Researcher: The target is phosphoribosyl-AMP cyclohydrolase from Actinomycetes, possibly just one domain of it.

Target sequence: MPGTPRPSSLDPEIAARLKRSADGLLPAIAQQFDTGEVLMLGWMDDEALHRTLTTGRCTYWSRSRGEYWVKGDTSGHVQHVRSVALDCDADTLLVKVDQVGAACHTGDRTCFDADVLLKADGAAPRVAHDAAPRADEDAAPRAQHGAGSAATAADQ

Starting binder sequence: GYYEKYLIKVFKSYEEAKKEFRKELRKLAKEFGVKFENEEEALEEFMKEFFKDLEEYGKKGYLEEDHNIYMAMNYHLRKLLRKKKKQQ

Folding the sequences together gives this model.
């Protein structure tokens, strides 16, 4: 049943603000804290967010595996949390991190490096917050969810 | 338990850790505008939640850096204070 959340000790004042998807999740954008590069997008429920806030290690929920995973546990490419913020609608998390090494299971720094669909001709692209349409399944979800990669295990 | 290992890395002993918790609780309570009916009960409530997380995540190997214990302490202190502020 949607709306039956997994158990969590997340601060009730934070939990009350979250606008979750039907499966109890929020997208979480991981951004390098100093360069501003967008590294990946993962998914968090209340407990994943609680663990991220309390351990300083980004912890995601894997929709495909039905389990929590801590970024970097397998690869060593840890995401050290520097800040966590909600967007204005409280339906998206921005997690500024110090990313050790490659964020993507492919070995690329970001999960958006390898498969560029469009670059504007003759102009430097403006950096924008347009990562949400390119949701990523990574380690333990390893690329965009449903992408043709087995990489979700690389960081678990 | 596993959490003592991480506490001792940052705080010299359990007793020194508790003194630091009380100091930070008082500082943050002033910032939040919270007054306690029973400060020791509030401190015990904070420690229960904080130590539960430290033990669980310490067993899983997630608390590898000493600064994470300060983050967890700060998070749990603020969680307690948000709860108490709402009750006022």
């Amino acid at each position: 049943m949607p709306g039956t959340p997994r158990p969590s000790s997340l601060d009730p004042e934070i939990a009350a603000r979250l606008k979750r998807s039907a499966d109890g999740l929020l997208p979480a954008i991981a951004q390098q804290f100093d360069t501003g590069e967008v590294l990946m997008l993962g998914w968090m429920d209340d407990e994943a967010l609680h663990r991220t806030l309390t351990t300083g290690r980004c912890t995601y929920w894997s929709r495909s595996r039905g389990e929590y995973w801590v970024k970097g546990d397998t690869s060593g490419h840890v995401q050290h949390v520097r800040s966590v913020a909600l967007d204005c609608d409280a339906d998206t998390l921005l997690v500024k991190v110090d990313q050790v090494g490659a964020a993507c299971h492919t070995g690329d720094r970001t999960c958006f490096d390898a498969d560029v669909l469009l670059k504007a001709d003759g102009a430097a692209p403006r950096v924008a917050h347009d990562a949400a349409p390119r949701a990523d399944e990574d380690a333990a979800p390893r690329a965009q969810h449903g992408a043709g990669s087995a990489a979700t295990a690389a960081d678990q | 338990g596993y959490y003592e290992k991480y506490l001792i890395k940052v705080f010299k002993s359990y007793e020194e850790a508790k003194k630091e918790f009380r100091k930070e609780l008082r500082k943050l309570a002033k910032e939040f505008g919270v007054k306690f009916e029973n400060e020791e009960e509030a401190l015990e409530e904070f420690m229960k939640e904080f130590f539960k997380d430290l033990e669980e995540y310490g067993k899983k190997g997630y608390l590898e850096e000493d600064h994470n214990i300060y983050m967890a302490m700060n998070y749990h202190l603020r969680k307690l204070l948000r709860k108490k502020k709402k009750q006022q």

Modeller: Every structure and outcome here is a computed prediction, and no binding has been measured.

Researcher: What does H76R do? The binder's H76, in helix 4, only grazes the target's T54.

Modeller: Predicted affinity falls sharply, and the mutant has no reliable placement on the target. Arginine may be too long or too charged for this spot, but the faint original contact explains little. The starting design stays.

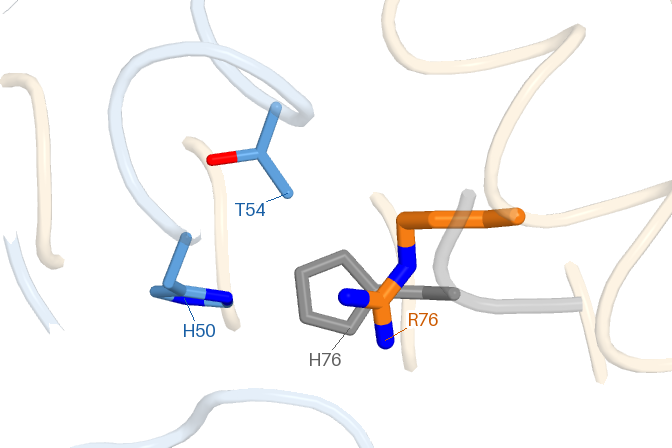
H76R near the target's H50 and T54, with the old side chain gray, the new one orange and target residues blue. Throughout, dashed lines are the polar contacts of just the one model drawn; the discussion ignores those that don't recur across predictions.

Researcher: And K30E with D53E? The binder's K30, in helix 2, has no lasting target contact, while D53 in helix 3 hydrogen-bonds to the target's H50.

Modeller: The mutant ranks about level, so neither change is kept. E53 makes the same bond, suggesting that either acid can reach the histidine. Other contacts shuffle to no net benefit.

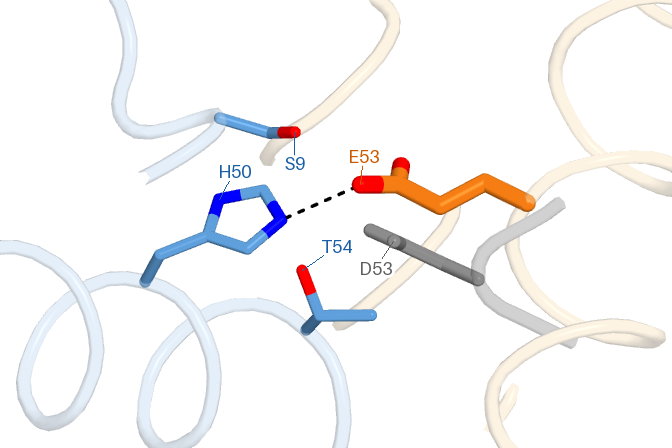
D53E with the target's S9, H50 and T54.

Researcher: What about L63V and R82Q? The binder's loop residue L63 rests on the target's T55. R82, in helix 4, forms a salt bridge with the target's D11 and lies against E13.

Modeller: This mutant is predicted to bind far worse, and its position is uncertain. Valine shortens the loop side chain and glutamine removes a positive charge beside two target acids. Either could be responsible.

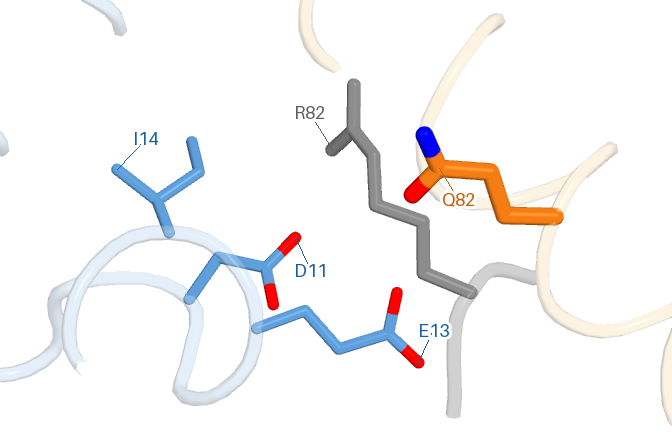
R82Q with the target's D11, E13 and I14.

Researcher: Suppose D53E comes with A72L. The binder's D53 bonds to the target's H50, and A72 in helix 4 sits against the target's T54.

Modeller: The modelled interaction gets much stronger, making this the best design so far. Both positions keep their partners, and the binder's Y57 gains a hydrogen bond to the target's T54. Leucine plausibly covers the threonine more fully than alanine, though A72L is not tested alone. Both changes carry forward.

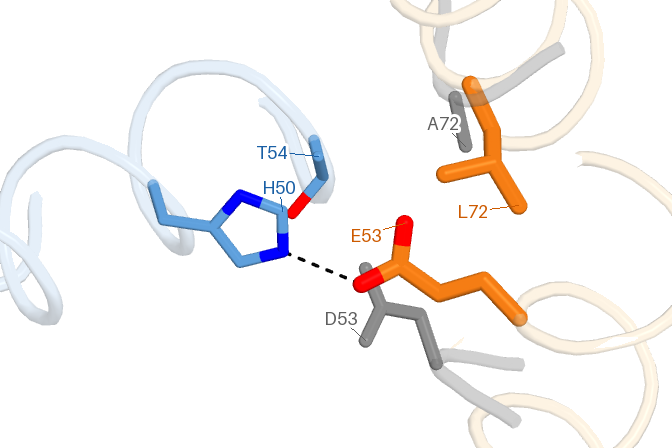
D53E and A72L with the target's H50 and T54.

Researcher: On that background, how do F46M, E64D and H67F fare? The binder's F46 is in helix 3, the other two are in the loop before helix 4, and none touches the target consistently.

Modeller: Predicted affinity rises, and all three are kept. M46 still makes no steady contact, but D64 forms a salt bridge with the target's R57 and F67 lies on the target's T55. The binder's D66 also pairs with that arginine and meets the target's H80. Better loop engagement probably helps, though no single change can be credited.

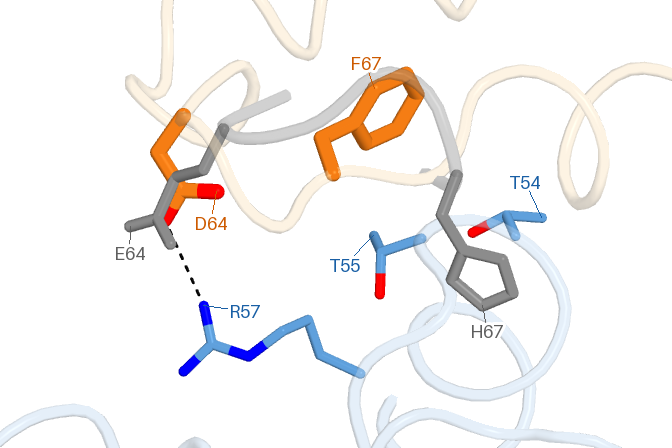
H67F and E64D with the target's T54, T55 and R57, the old binder overlaid on the new pose.

Researcher: Take Y57F, D64F and D66A. The binder's Y57, in helix 3, bonds to the target's T54 and rests on T54 and T55. Both aspartates pair with the target's R57, and D66 also touches its H80.

Modeller: The mutant is far inferior by the score to the best design so far. F57 still lies on the threonines but lacks the bonding hydroxyl, while F64 and A66 lose steady contact. Removing both acids opposite the arginine is a plausible cause, though the hydroxyl may contribute.

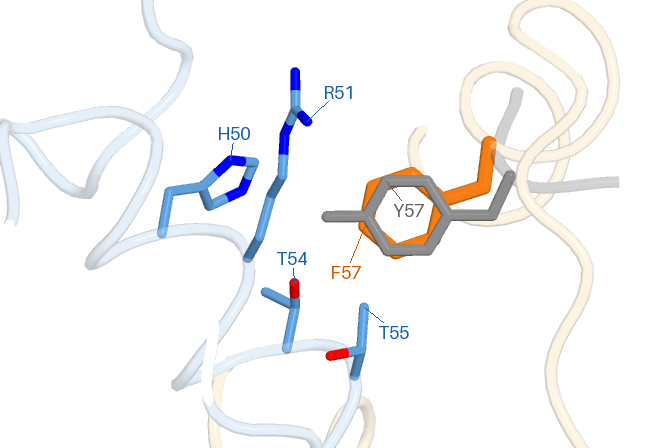
Y57F with the target's H50, R51, T54 and T55.

Researcher: How about Y57L, D64E and K86A? The binder's Y57 covers the target's T54 and T55, D64 pairs with its R57, and K86 in helix 4 forms a salt bridge with its E13.

Modeller: Predicted affinity is about unchanged, and the changes are left behind. All three new residues only brush their partners. The contacts don't explain why this costs so little, but none of these original side chains seems indispensable.

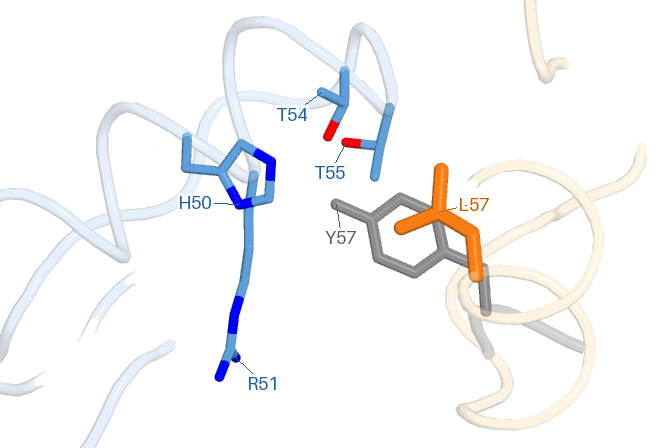
Y57L with the target's H50, R51, T54 and T55.

Researcher: What happens with K79N alone? The binder's K79, in helix 4, lies against the target's D11.

Modeller: The modelled interaction gets much weaker. N79 still touches that aspartate, but the binder's R82 loses its salt bridge to it and its contact with the target's E13. Lysine's length and positive charge may help seat this stretch of helix on the acidic patch.

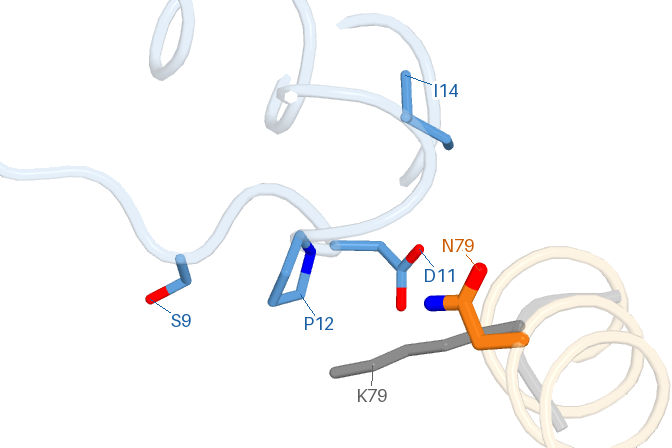
K79N with the target's S9, D11, P12 and I14.

Researcher: Consider E53D, M71F and Y75A. The binder's E53 bonds to the target's H50. In helix 4, M71 nestles against the target's L53, G56 and V81. Y75 contacts the target's D11, H50, L53 and T54, bonding to H50 and the D11 backbone.

Modeller: That mutant ranks far lower. D53 has no steady contact, F71 trades the target's L53 for T54 and T55, and A75 scarcely reaches the surface. Losing tyrosine's broad ring and hydroxyl probably hurts, but its share can't be separated from the others.

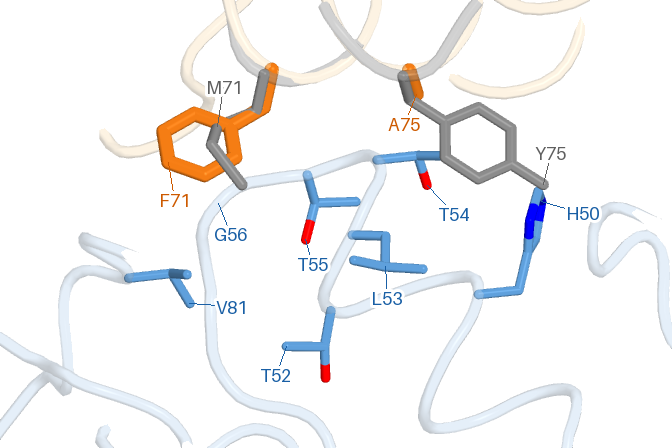
M71F and Y75A with the target's H50, L53, T54, T55, G56 and V81.

Researcher: And D64E, M71N and L72F? The binder's D64 pairs with the target's R57, M71 sits on its L53, G56 and V81, and L72 rests on its T54 with a bond between their backbones.

Modeller: Predicted affinity drops steeply, and no dependable pose emerges. Polar asparagine seems ill suited to methionine's largely nonpolar site, although the other changes could also matter.

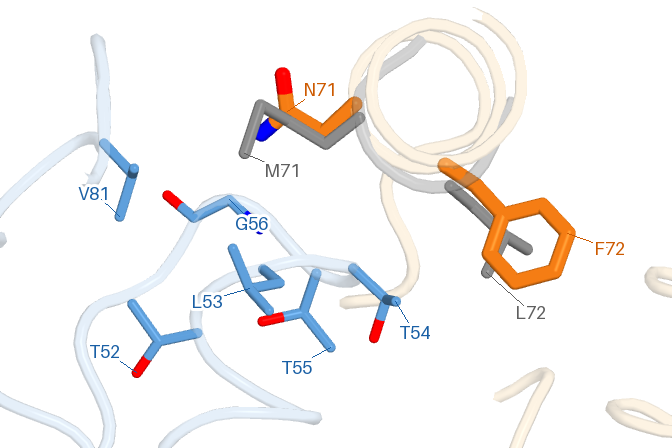
M71N and L72F with the target's L53, T54, T55, G56 and V81.

Researcher: What of Y62F, F67M and L72Y? In the binder's loop, Y62 lies on and bonds to the target's R51, and F67 rests on its T55. L72 sits on the target's T54.

Modeller: The mutant is predicted to bind much worse, with no trustworthy arrangement. It removes a bonding hydroxyl, gives up a flat ring and brings a larger, more polar group to the threonine. Any of these might unsettle the fit.

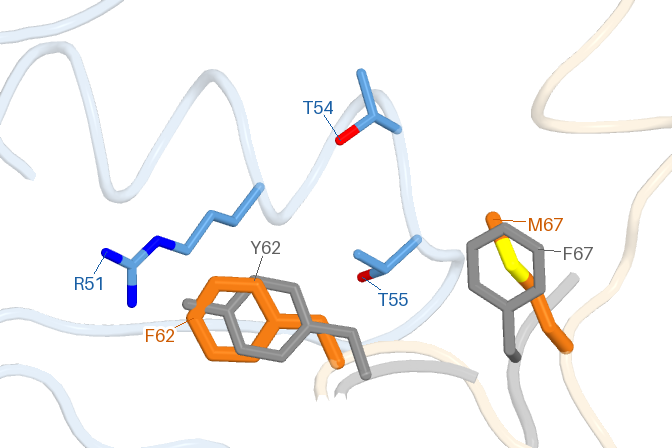
Y62F and F67M with the target's R51, T54 and T55, the mutant overlaid on the earlier design's pose.

Researcher: Does R82H alter things? The binder's R82 forms a salt bridge with the target's D11 and lies along E13 and I14.

Modeller: It is roughly equal by the score, so arginine stays. H82 hydrogen-bonds to the target's D11 and keeps the other two contacts. A full positive charge therefore seems optional if the side chain still bonds and fits.

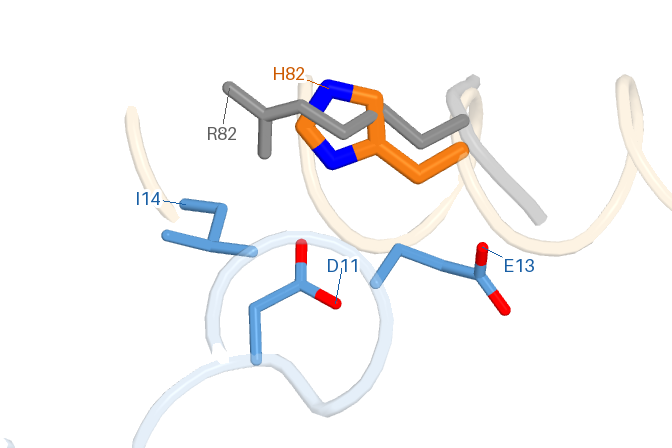
R82H with the target's D11, E13 and I14.

Researcher: What does M71D do, where the binder's methionine meets the target's L53, G56 and V81?

Modeller: Predicted affinity falls a long way. D71 only skims the surface, and the backbone bonds from the binder's N68 and L72 to the target's T55 and T54 disappear. A short, charged side chain probably can't fill this nonpolar site, which also fits the mutant containing M71N.

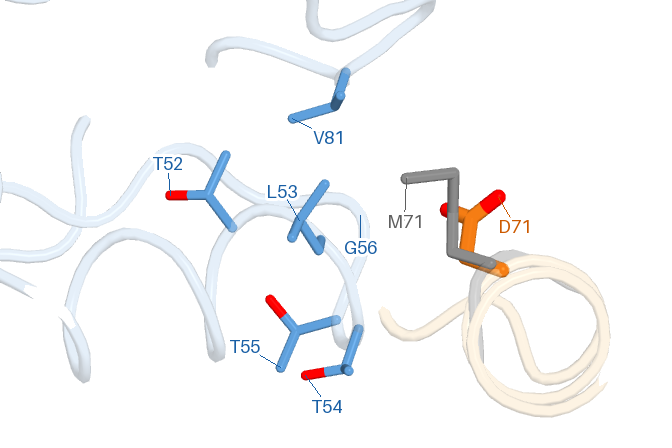
M71D with the target's L53, T54, T55, G56 and V81.

Researcher: And L72F by itself? The binder's L72 lies on the target's T54, with their backbones bonded.

Modeller: The modelled interaction is about as strong, and leucine is retained. F72 still covers the threonine, though without the backbone bond, so there seems to be room for a ring. With D64E also tolerated in another combination, M71N becomes the likeliest cause of the fall when those three came together.

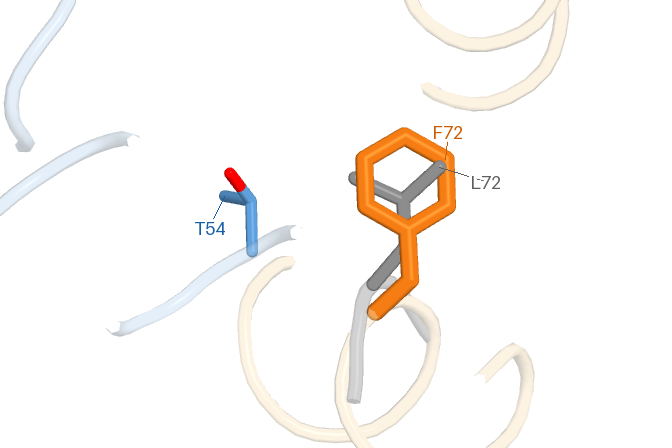
L72F with the target's T54.

Researcher: How does K79F fare, replacing the binder lysine that rests on the target's D11?

Modeller: It ranks far below the best design so far and can't be placed with confidence. Phenylalanine supplies bulk but, like asparagine, lacks a long, flexible, positive side chain, which this position appears to favor.

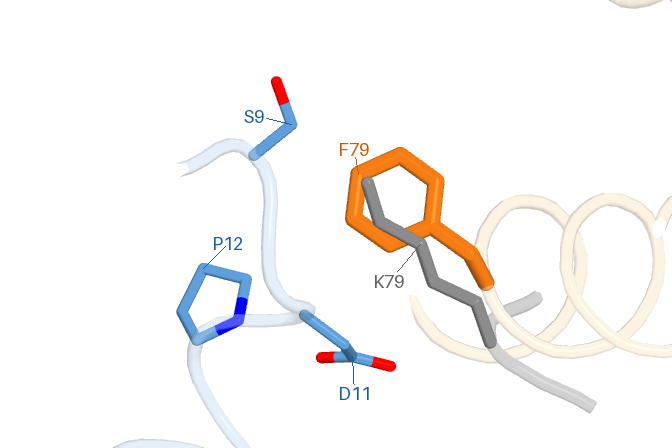
K79F with the target's S9, D11 and P12.

Researcher: Take D64Y, F67T and L72I. The binder's D64 pairs with the target's R57, while F67 and L72 rest on its T55 and T54.

Modeller: The mutant is much inferior by the score, and its pose is unresolved. An acid and a ring are lost, and isoleucine branches close to the helix backbone, which may spoil the close approach. Their effects can't be told apart.

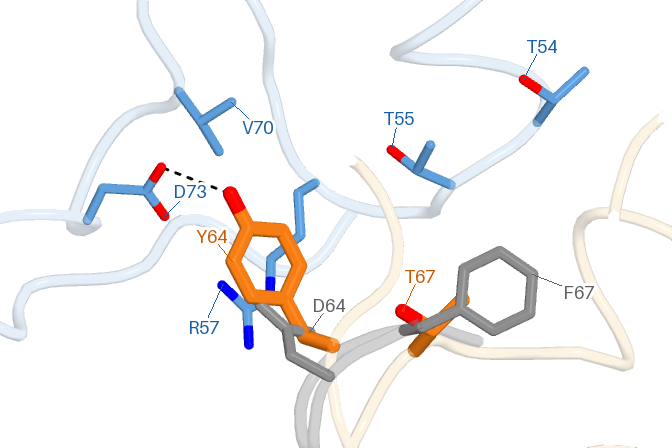
D64Y and F67T with the target's T54, T55, R57, V70 and D73.

Researcher: What about D66N? The binder's D66 touches the target's R57 and H80, forming a salt bridge with the arginine.

Modeller: Predicted affinity holds about steady, and aspartate stays. N66 gives up the salt bridge but keeps both neighbors and adds the target's V78. This charge seems dispensable, perhaps because the binder's D64 remains to pair with the arginine.

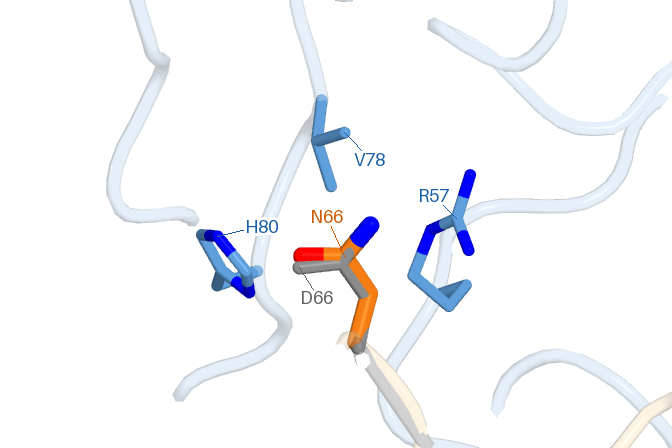
D66N with the target's R57, V78 and H80.

Researcher: And E4L? The binder's E4, in helix 1, has no lasting contact with the target.

Modeller: The mutant is predicted to bind better, and the change is kept. L4 has no steady contact either, and the binder's Y75 loses its bond to the target's H50, so the contacts don't explain the gain. An effect on the binder's own fold is possible.

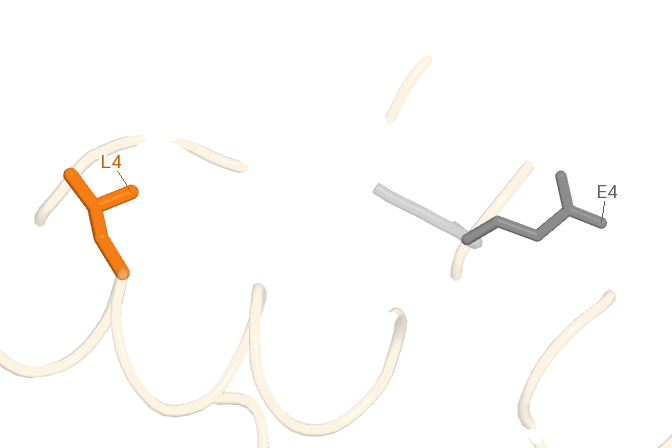
E4L, with the old binder overlaid on the new pose and no target residue near enough to draw.

Researcher: Which design comes out best overall?

Modeller: The one carrying E4L, F46M, D53E, E64D, H67F and A72L. It ranks far above the start, with a confidently predicted interface.

Final binder sequence: GYYLKYLIKVFKSYEEAKKEFRKELRKLAKEFGVKFENEEEALEEMMKEFFKELEEYGKKGYLDEDFNIYMLMNYHLRKLLRKKKKQQ

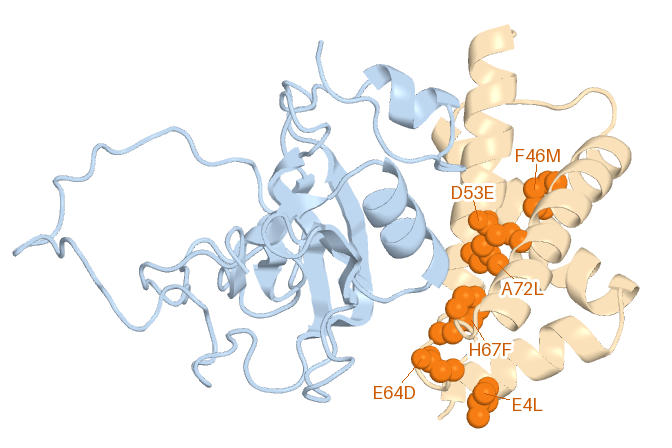
The final complex, with the target pale blue, the binder pale orange and side chains that differ from the start as orange spheres.

Researcher: So what does this target want from a binder?

Modeller: The predictions favor a helix laid across the target's L53 and T54 and running on toward its acidic D11 and E13. On that helix, binder position 71 suits a nonpolar side chain like methionine, and 72 takes leucine or phenylalanine. Y75 spans both patches, though it is never changed alone. Position 79 favors lysine, and 82 accepts arginine or histidine to bond with the aspartate.

In the preceding loop, the favored design puts F67 on the target's T55, Y62 on its R51 and an acid at binder position 64 beside its R57, with aspartate or asparagine at 66. From helix 3, the binder's E53 reaches the target's H50. The binder's Y57 and K86 appear more negotiable.

The predictions argue against aspartate and probably asparagine at binder position 71, arginine at 76, and asparagine or phenylalanine at 79. Evidence from combined changes also cautions against shrinking Y75 to alanine or stripping both acids from the loop.